Design review of a nanobody against a MarR family regulator

The target was a DNA-binding transcriptional regulator of the MarR family from Actinomycetes. The site was a largely helical surface, mostly near its C-terminus. All structures and binding effects described here were predicted by computation, and none was measured.

Target sequence: MESPHASRHPHDPVPPHDPSRSHDPSRSHDPGRSHDPGRSHDPGRSHDPGRSHEETPASWEGLPSWLLAQTAHHAGRLVAEGFSSVGGRGYHYRLLAALEQYGPASQAALGRRSGIHVSDMVATINELAERELVERAPDPSDRRRNIISPTTAGKRQLRRLEEQLAERQDELLAPLSAEEREQLTGLLSKLLDHHNRLAGARGEPRR

Starting nanobody, numbered sequentially along the chain: QVQLQESGGGLVQAGGSLRLSCAASGNTESIRQMGWYRQAPGKEREFVAAINFPISTNYADSVKGRFTISRDNAKNTVYLQMNSLKPEDTAVYYCASDPRTYWGQGTQVTVSS

Predicted complex (target, then binder):
Amino acid sequence: MESPHASRHPHDPVPPHDPSRSHDPSRSHDPGRSHDPGRSHDPGRSHDPGRSHEETPASWEGLPSWLLAQTAHHAGRLVAEGFSSVGGRGYHYRLLAALEQYGPASQAALGRRSGIHVSDMVATINELAERELVERAPDPSDRRRNIISPTTAGKRQLRRLEEQLAERQDELLAPLSAEEREQLTGLLSKLLDHHNRLAGARGEPRR
Amino acid sequence: QVQLQESGGGLVQAGGSLRLSCAASGNTESIRQMGWYRQAPGKEREFVAAINFPISTNYADSVKGRFTISRDNAKNTVYLQMNSLKPEDTAVYYCASDPRTYWGQGTQVTVSS
């Protein structure tokens, strides 16, 4: 999955776009810290036998931003579990998918297309090459660099990773009807496009 | 700005098959989803199928098992393979992207009994 950046966003993968991101509007209003602003004057607190704080959701748990963050944690877990079940990792998927979409390429080009940091690119390519999922060959036009290509086994591994990715989408979205899934995708896409556009206008990195 | 062009509609006997195509042009790098909707005479437009890039699919219950949405490697064209067609599938079929943001002109599918 890629998000354009320019007016709409480059092709970088999209972790949460705010590394210093905080749900702090709810933290500055930490309602769980106190149920009673006038605690010394609240006779009902100690005399509310039909209510337990463990049974009452914290006030921020209804906020869309909190719900989105918690759901994203589960989405990431499910996808990682799916990739792991076929001997893969997210970086394997991103690199193999970039090769499928754009063709054989230098390490530098793959880094740009996959959004994987340079230091992680070397390790990822080495791991895939050790497993014979990709291969290196000298660039005919510039023998100082290698072109990375998928092998037949690498293409089969991409199919397995894609199958797991799709299955984990179904698992994540299991309680939703087809119509609800369509609506959710539309709403999330709208939000993402809006915030990526704002980040692009300020020159911030986007996915 | 994305432009969508459908093709492949036509007249077919019940039980038959058709394959619809939707070609996207313009700013296609921003597309995250393409899908199909349909509208029968006198009815509201309804969701049929979508592919959420790269490979996740979603189908209305009425077409599961009979219709298959797919995308070619160029990522600019999406297909709807419609098998075991029923008269109830008769409708104008519309391609849409990023759900319901951009629409094609529609292509007629008519299934005779």
């Amino acid at each position: 999955m890629e998000s354009p950046h320019a007016s709409r966003h480059p092709h970088d993968p999209v972790p949460p776009h705010d590394p210093s991101r905080s749900h702090d509007p709810s933290r500055s209003h930490d309602p769980g810290r106190s149920h009673d602003p006038g605690r010394s004057h609240d006779p009902g607190r100690s005399h509310d036998p039909g209510r337990s704080h463990e049974e009452t959701p914290a006030s921020w748990e209804g906020l869309p931003s909190w719900l989105l963050a918690q759901t994203a944690h589960h989405a990431g877990r499910l996808v990682a579990e799916g990739f792991s079940s076929v001997g893969g990792r997210g970086y394997h998927y991103r690199l193999l998918a970039a090769l499928e979409q754009y063709g054989p390429a230098s390490q530098a080009a793959l880094g740009r297309r996959s959004g994987i940091h340079v230091s992680d690119m070397v390790a990822t390519i080495n791991e895939l090459a050790e497993r014979e999922l990709v291969e290196r060959a000298p660039d005919p036009s510039d023998r100082r660099r290698n072109i990375i290509s998928p092998t037949t086994a690498g293409k089969r591994q991409l199919r397995r990773l894609e199958e797991q990715l799709a299955e984990r989408q179904d698992e994540l979205l299991a309680p939703l009807s087809a119509e609800e899934r369509e609506q959710l995708t539309g709403l999330l896409s709208k939000l993402l496009d809006h915030h990526n556009r704002l980040a692009g206008a300020r020159g911030e990195p986007r996915r | 700005q994305v432009q969508l062009q459908e093709s492949g509609g036509g007249l077919v006997q019940a039980g038959g098959s058709l394959r619809l195509s939707c070609a996207a042009s313009g700013n296609t790098e921003s597309i995250r989803q393409m899908g199909w909707y349909r509208q029968a005479p006198g009815k509201e437009r309804e969701f049929v199928a979508a592919i959420n890039f790269p490979i996740s699919t979603n189908y209305a219950d009425s077409v599961k098992g009979r219709f298959t949405i797919s995308r070619d490697n160029a990522k600019n064209t999406v297909y709807l393979q419609m098998n075991s067609l029923k008269p109830e599938d008769t409708a104008v079929y519309y391609c849409a992207s990023d759900p319901r943001t951009y629409w094609g002109q529609g292509t007629q599918v008519t299934v005779s009994s």

At the start, binder Arg32 in CDR1 lay against target Leu192 and formed a salt bridge with Asp193. Binder Gln33 and Tyr37 hydrogen-bonded to target Glu182, which also met binder Phe47 and Pro99. In CDR2, Ile55 rested on target Glu162, Leu165 and Ala166, while Asn58 hydrogen-bonded to the backbone of target Ala178. Each candidate was made from the best design so far, called the parent.

N52D+T57R was predicted to weaken binding greatly. Binder Asn52 had only grazed target Thr185, and binder Thr57 had no lasting partner, yet the candidate could not be placed reliably. Those sparse contacts did not explain the loss.

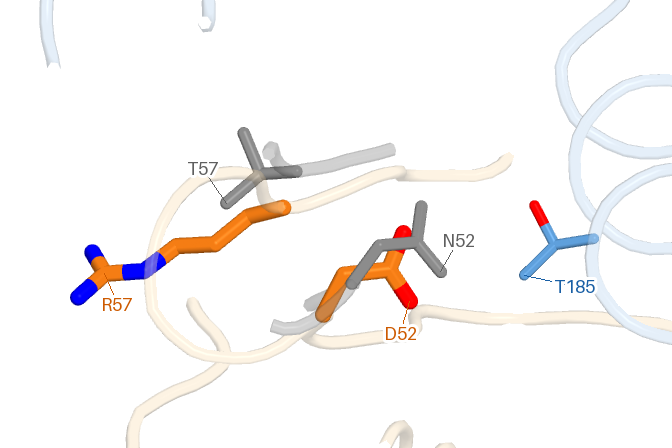
N52D+T57R is shown near target Thr185, with old side chains gray, new ones orange and target residues blue. Here and below, any dashes link polar atoms that lie close in one sampled model; only those that persist from model to model count as bonds in the text.

With R32G+P54E, computed binding went down sharply. Glycine removed the side chain that paired with target Asp193, and glutamate put a charge where proline had brushed target Tyr93 and Leu165. Either might explain why no dependable pose emerged.

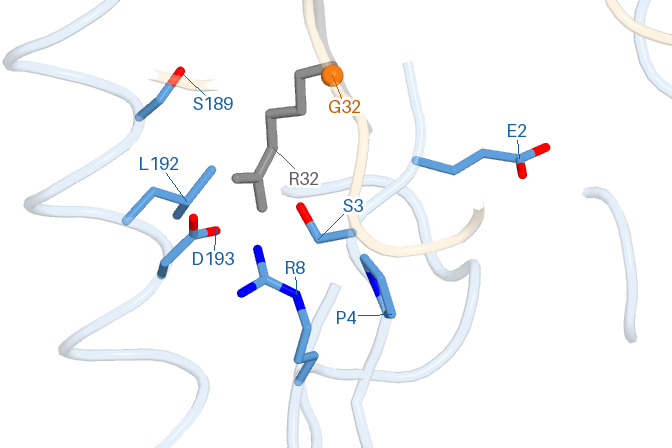
R32G is overlaid on the parent's pose, near target Ser189, Leu192 and Asp193.

S30W+N58D came out far behind in the prediction, and its placement was uncertain. Binder Ser30 had no stable contact to lose. Aspartate at 58, however, lacks asparagine's hydrogen-bond donor and may have suited the backbone of target Ala178 poorly, although the bulky tryptophan could also have interfered.

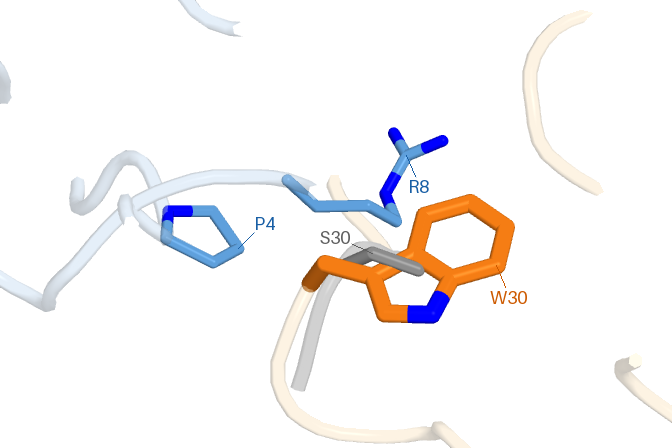
S30W is overlaid on the parent's pose, with target Pro4 and Arg8.

Predicted affinity decreased steeply for R32M+Y59H, which had no clear binding mode. Methionine kept a long side chain but could not form a salt bridge with target Asp193. That was a plausible cause, since binder Tyr59 had only skimmed target Ala178.

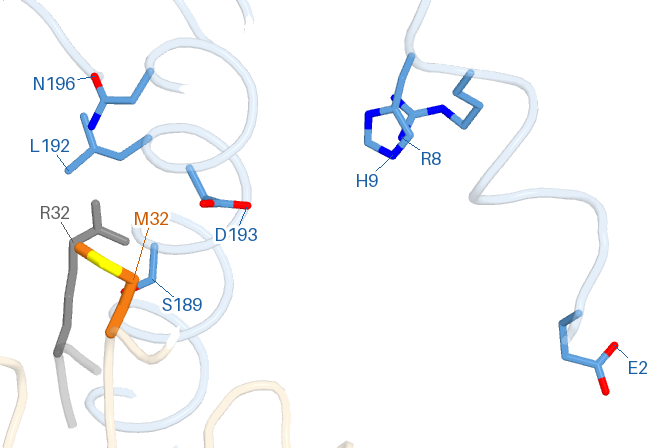
R32M is shown with target residues including Leu192 and Asp193.

Q33T+P54G left computed binding about level, and the parent stayed. The shorter Thr33 gave up the hydrogen bond to target Glu182 for a faint touch on Thr185, while Gly54 lost proline's light contacts. Neither original side chain seemed indispensable.

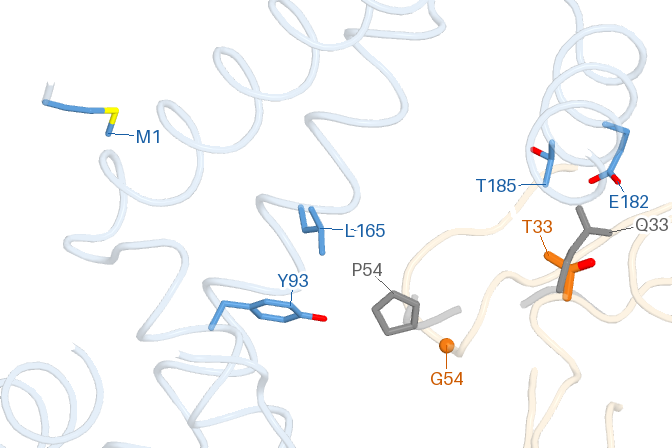
Q33T+P54G is shown with target Tyr93, Leu165, Glu182 and Thr185.

N27I+R32K was predicted to impair binding, and the pose became unreliable. Binder Asn27 had not engaged the target. Lysine preserved the charge at 32, so arginine's reach and broad guanidinium group may also have mattered at target Leu192 and Asp193.

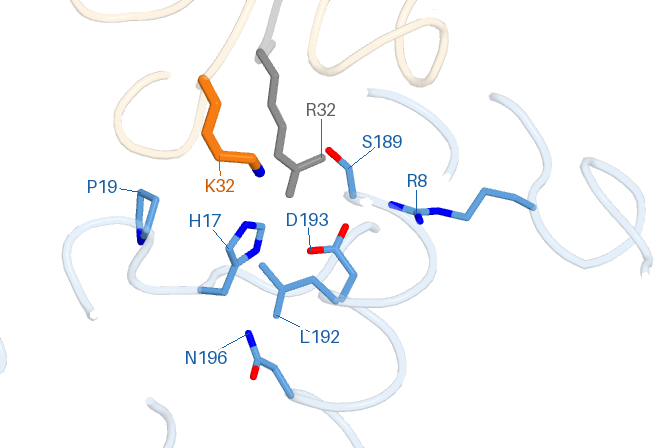
R32K is shown with target Ser189, Leu192, Asp193 and Asn196.

For N27Q+S30T, predicted affinity was essentially unchanged. The pose shifted, but neither CDR1 position held a persistent contact before or after these conservative substitutions. The starting design remained the parent.

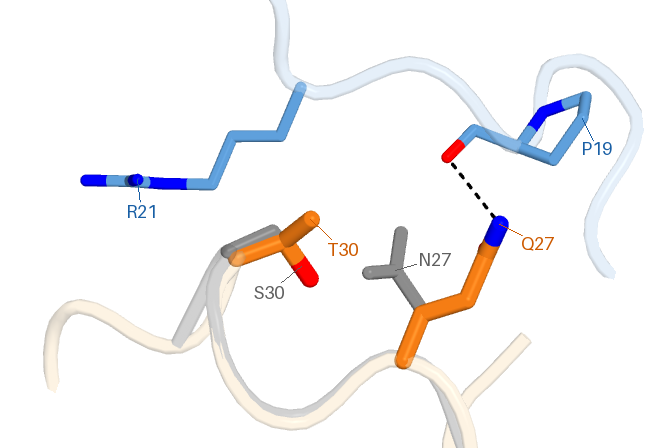
N27Q+S30T is shown with target Pro19 and Arg21, the old binder overlaid on the new pose.

I55F+S56I was predicted to strengthen binding and became the parent. Binder Phe55 kept the contacts with target Glu162, Leu165 and Ala166, while Ile56 settled against target Ala166, where serine had only grazed target Gln169. The added nonpolar contact may have outweighed the hydrogen bond from binder Gln33 to target Glu182, which was lost as the pose moved.

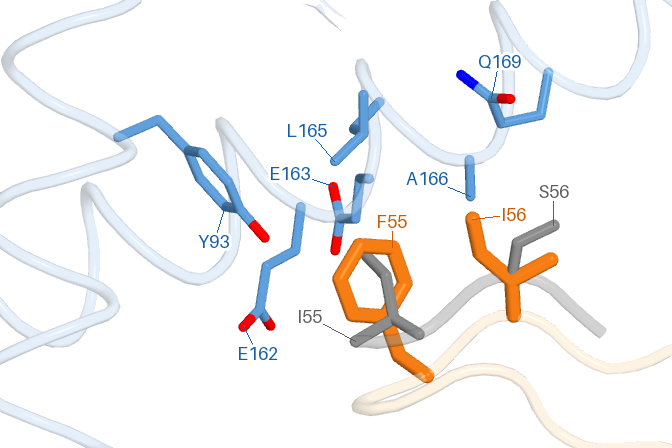
I55F+S56I is shown with target Glu162, Leu165, Ala166 and Gln169.

Computed binding went up with F55R+D98N, and both substitutions were kept. Binder Arg55 left phenylalanine's patch and just reached target Glu100, while binder Ile56 gained contact with target Leu165 in a shifted pose. Binder Asn98 lightly met target Gly186, Ser189 and Asp193, whereas aspartate had no regular partner. Removing a negative charge near Asp193 may have helped.

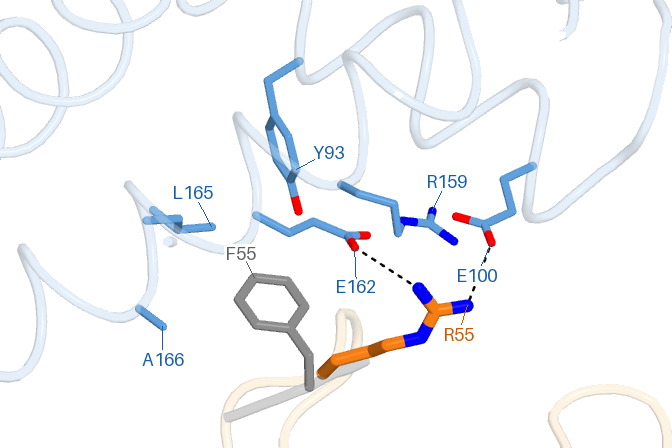
F55R is shown with target Glu100, Glu162, Leu165 and Ala166.

N52E+R55G was predicted to impair binding severely and gave no trustworthy pose. Little direct contact was at stake, only the slight touch of binder Arg55 on target Glu100. As with N52D, an acid at 52 may have been unwelcome near target Glu182, though glycine could also have loosened the loop.

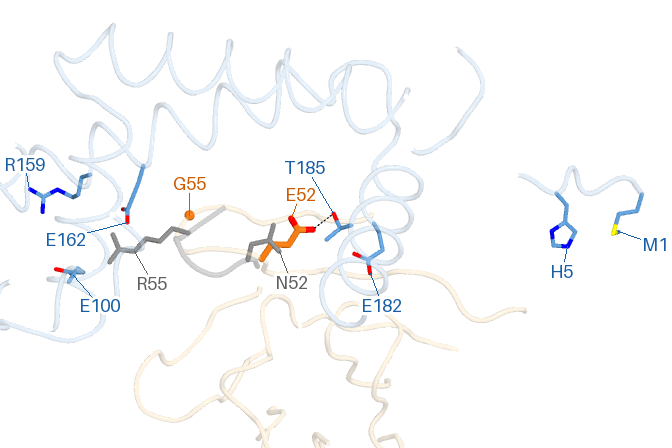
N52E+R55G is shown with target Glu100, Glu162, Glu182 and Thr185.

E29D+R32T came out behind in the prediction. Binder position 29 stayed unengaged, but the short Thr32 lost arginine's contacts with target Ser189 and Leu192 and its salt bridge to Asp193. The parent's salt bridge between binder Arg100 and target Glu182 disappeared too.

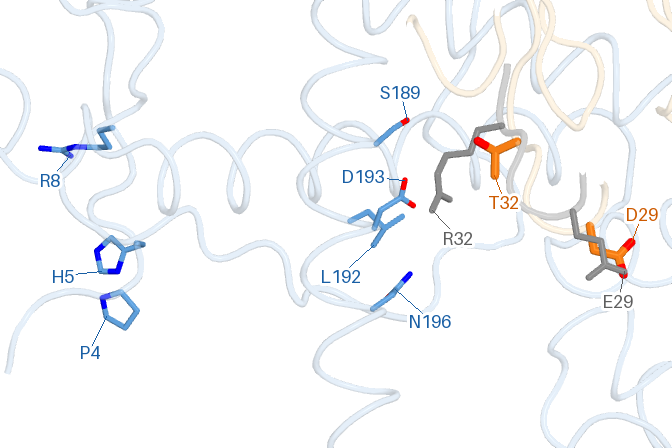
E29D+R32T is shown with target Ser189, Leu192 and Asp193.

F53L+I56L made little difference to predicted affinity and was not kept. Binder Leu53 lost the ring's contact with target Gln101. Binder Leu56 still lay on target Ala166 but exchanged Leu165 for Gln169, suggesting that this patch accepted either aliphatic shape.

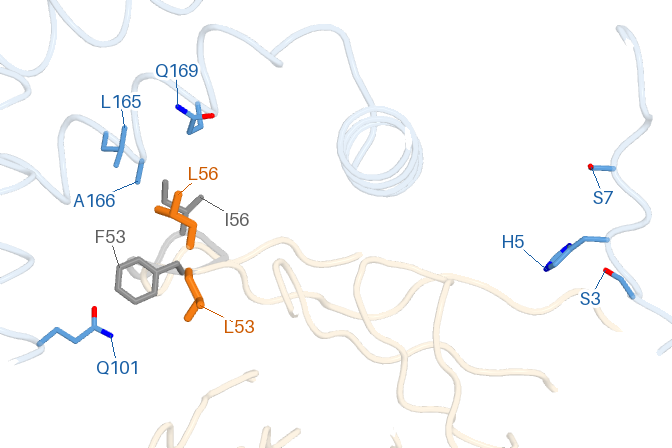
F53L+I56L is shown with target Gln101, Leu165, Ala166 and Gln169.

With S30Q+N58R, predicted affinity decreased greatly. Binder position 30 still had no partner. Arg58 lost asparagine's close fit and backbone hydrogen bond at target Ala178, and only skimmed target Arg181, Glu182 and Thr185 in a displaced pose. Arginine was probably too long for that spot.

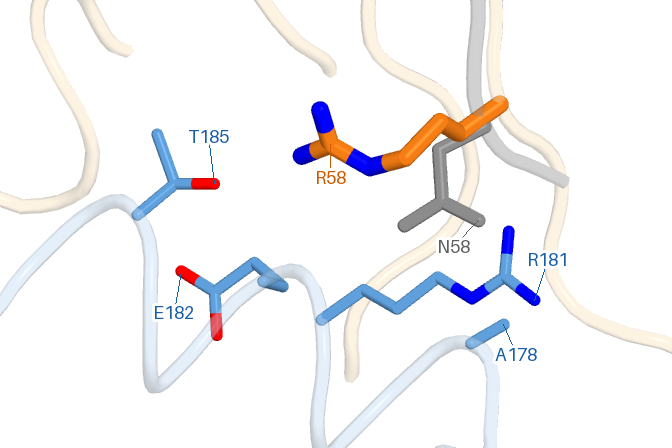
N58R is shown with target Ala178, Arg181, Glu182 and Thr185.

F53M+R100D came out ahead in the prediction and became the parent. Reversing the charge at binder position 100 exchanged a salt bridge with target Glu182 for one with Lys190. As the pose adjusted, target Glu182 lost its contacts with binder Tyr37 but gained a hydrogen bond from binder Asn58. Met53 retained only a trace of contact with target Gln101, so the new polar pairings seemed the likelier benefit, although neither substitution was tried alone.

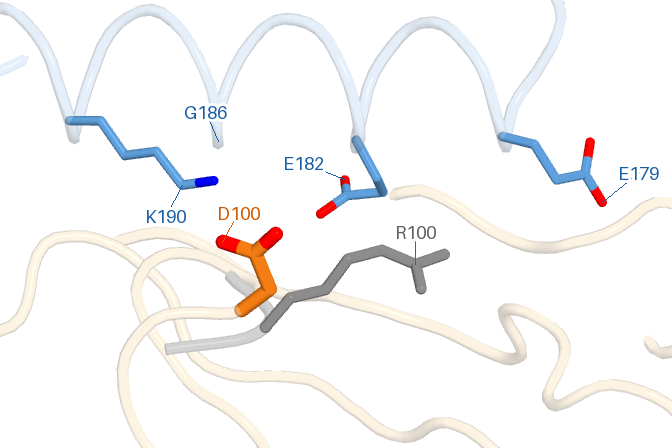
R100D is shown with target Glu179, Glu182, Gly186 and Lys190.

Computed binding held roughly steady with Q33S+R55F, so the parent was retained. Binder Ser33 kept the hydrogen bond to target Glu182 that Gln33 had by then regained, and Phe55 lay on target Glu162 and Leu165, whereas arginine had been unengaged. These and other packing gains may have been offset in the shifted pose, where binder Ile56 left target Leu165 and binder Asn58 lost its bond to target Glu182.

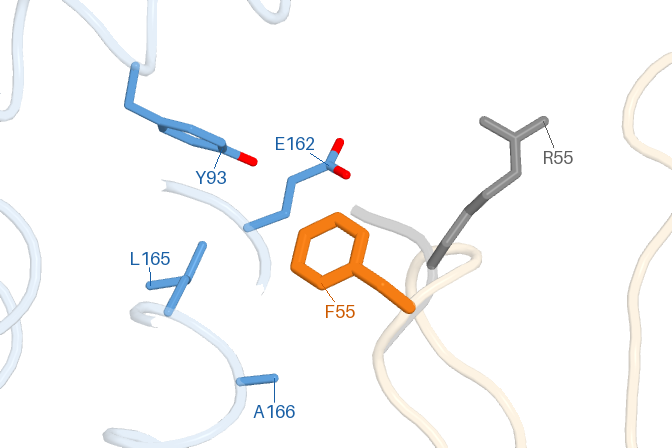
R55F is shown with target Tyr93, Glu162, Leu165 and Ala166.

A50D+I56F was predicted to weaken binding by a wide margin, and the binder adopted a different pose. Asp50, like alanine, just touched target Glu182, but now brought like charges together. Binder Phe56 left target Leu165 and Ala166 for Gln169. Repulsion, excess bulk or both could have been responsible.

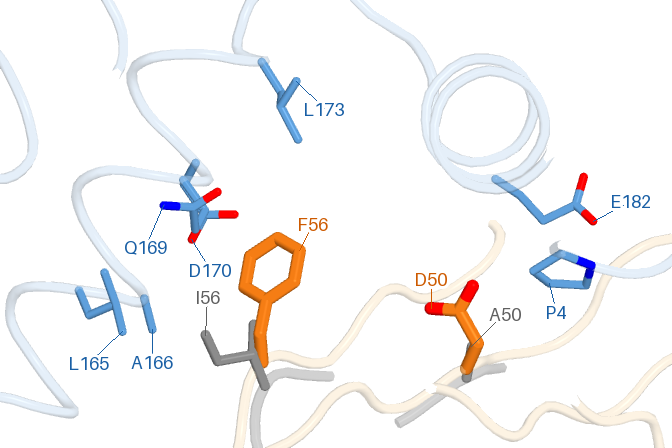
A50D+I56F is shown with target Leu165, Ala166, Gln169 and Glu182.

The best design overall carried F53M+I55R+S56I+D98N+R100D. It came out far ahead of the start in the prediction, with moderate confidence in its modelled interface.

Final sequence: QVQLQESGGGLVQAGGSLRLSCAASGNTESIRQMGWYRQAPGKEREFVAAINMPRITNYADSVKGRFTISRDNAKNTVYLQMNSLKPEDTAVYYCASNPDTYWGQGTQVTVSS

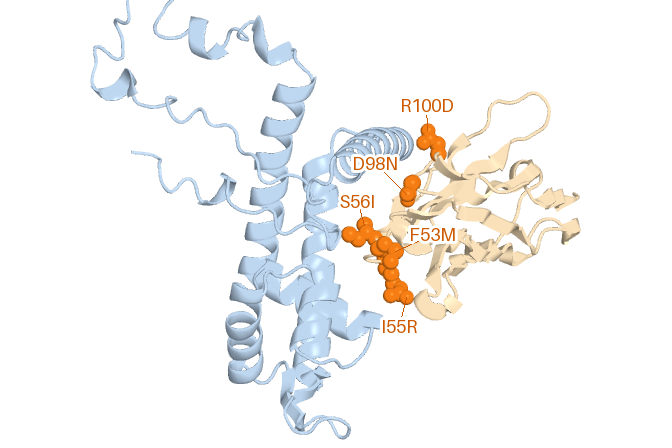
The final complex is shown with the target pale blue, the binder pale orange and side chains changed from the start as orange spheres.

The predictions favored a binder anchored along the target helix from Ala178 to Asp193. At one end, binder Asn58 supplied a compact amide for the Ala178 backbone and for Glu182. At the other, binder Arg32 covered target Leu192 and paired with Asp193. Every candidate replacing either fell behind, though always with a second substitution present. Between them, the preferred binder had a hydrogen-bonding glutamine or serine at 33 for target Glu182, Phe47 against target Ala178 and Glu182, Pro99 against target Thr185 and Gly186, and an acid at 100 for target Lys190.

Beside that helix, the predictions favored isoleucine or leucine at binder position 56 for the patch around target Ala166, while positions 53 and 55 accepted more than one side chain. On the evidence of paired substitutions, they argued against acids at binder positions 50 and 52, an aromatic ring at 56, and giving up Arg32 or Asn58.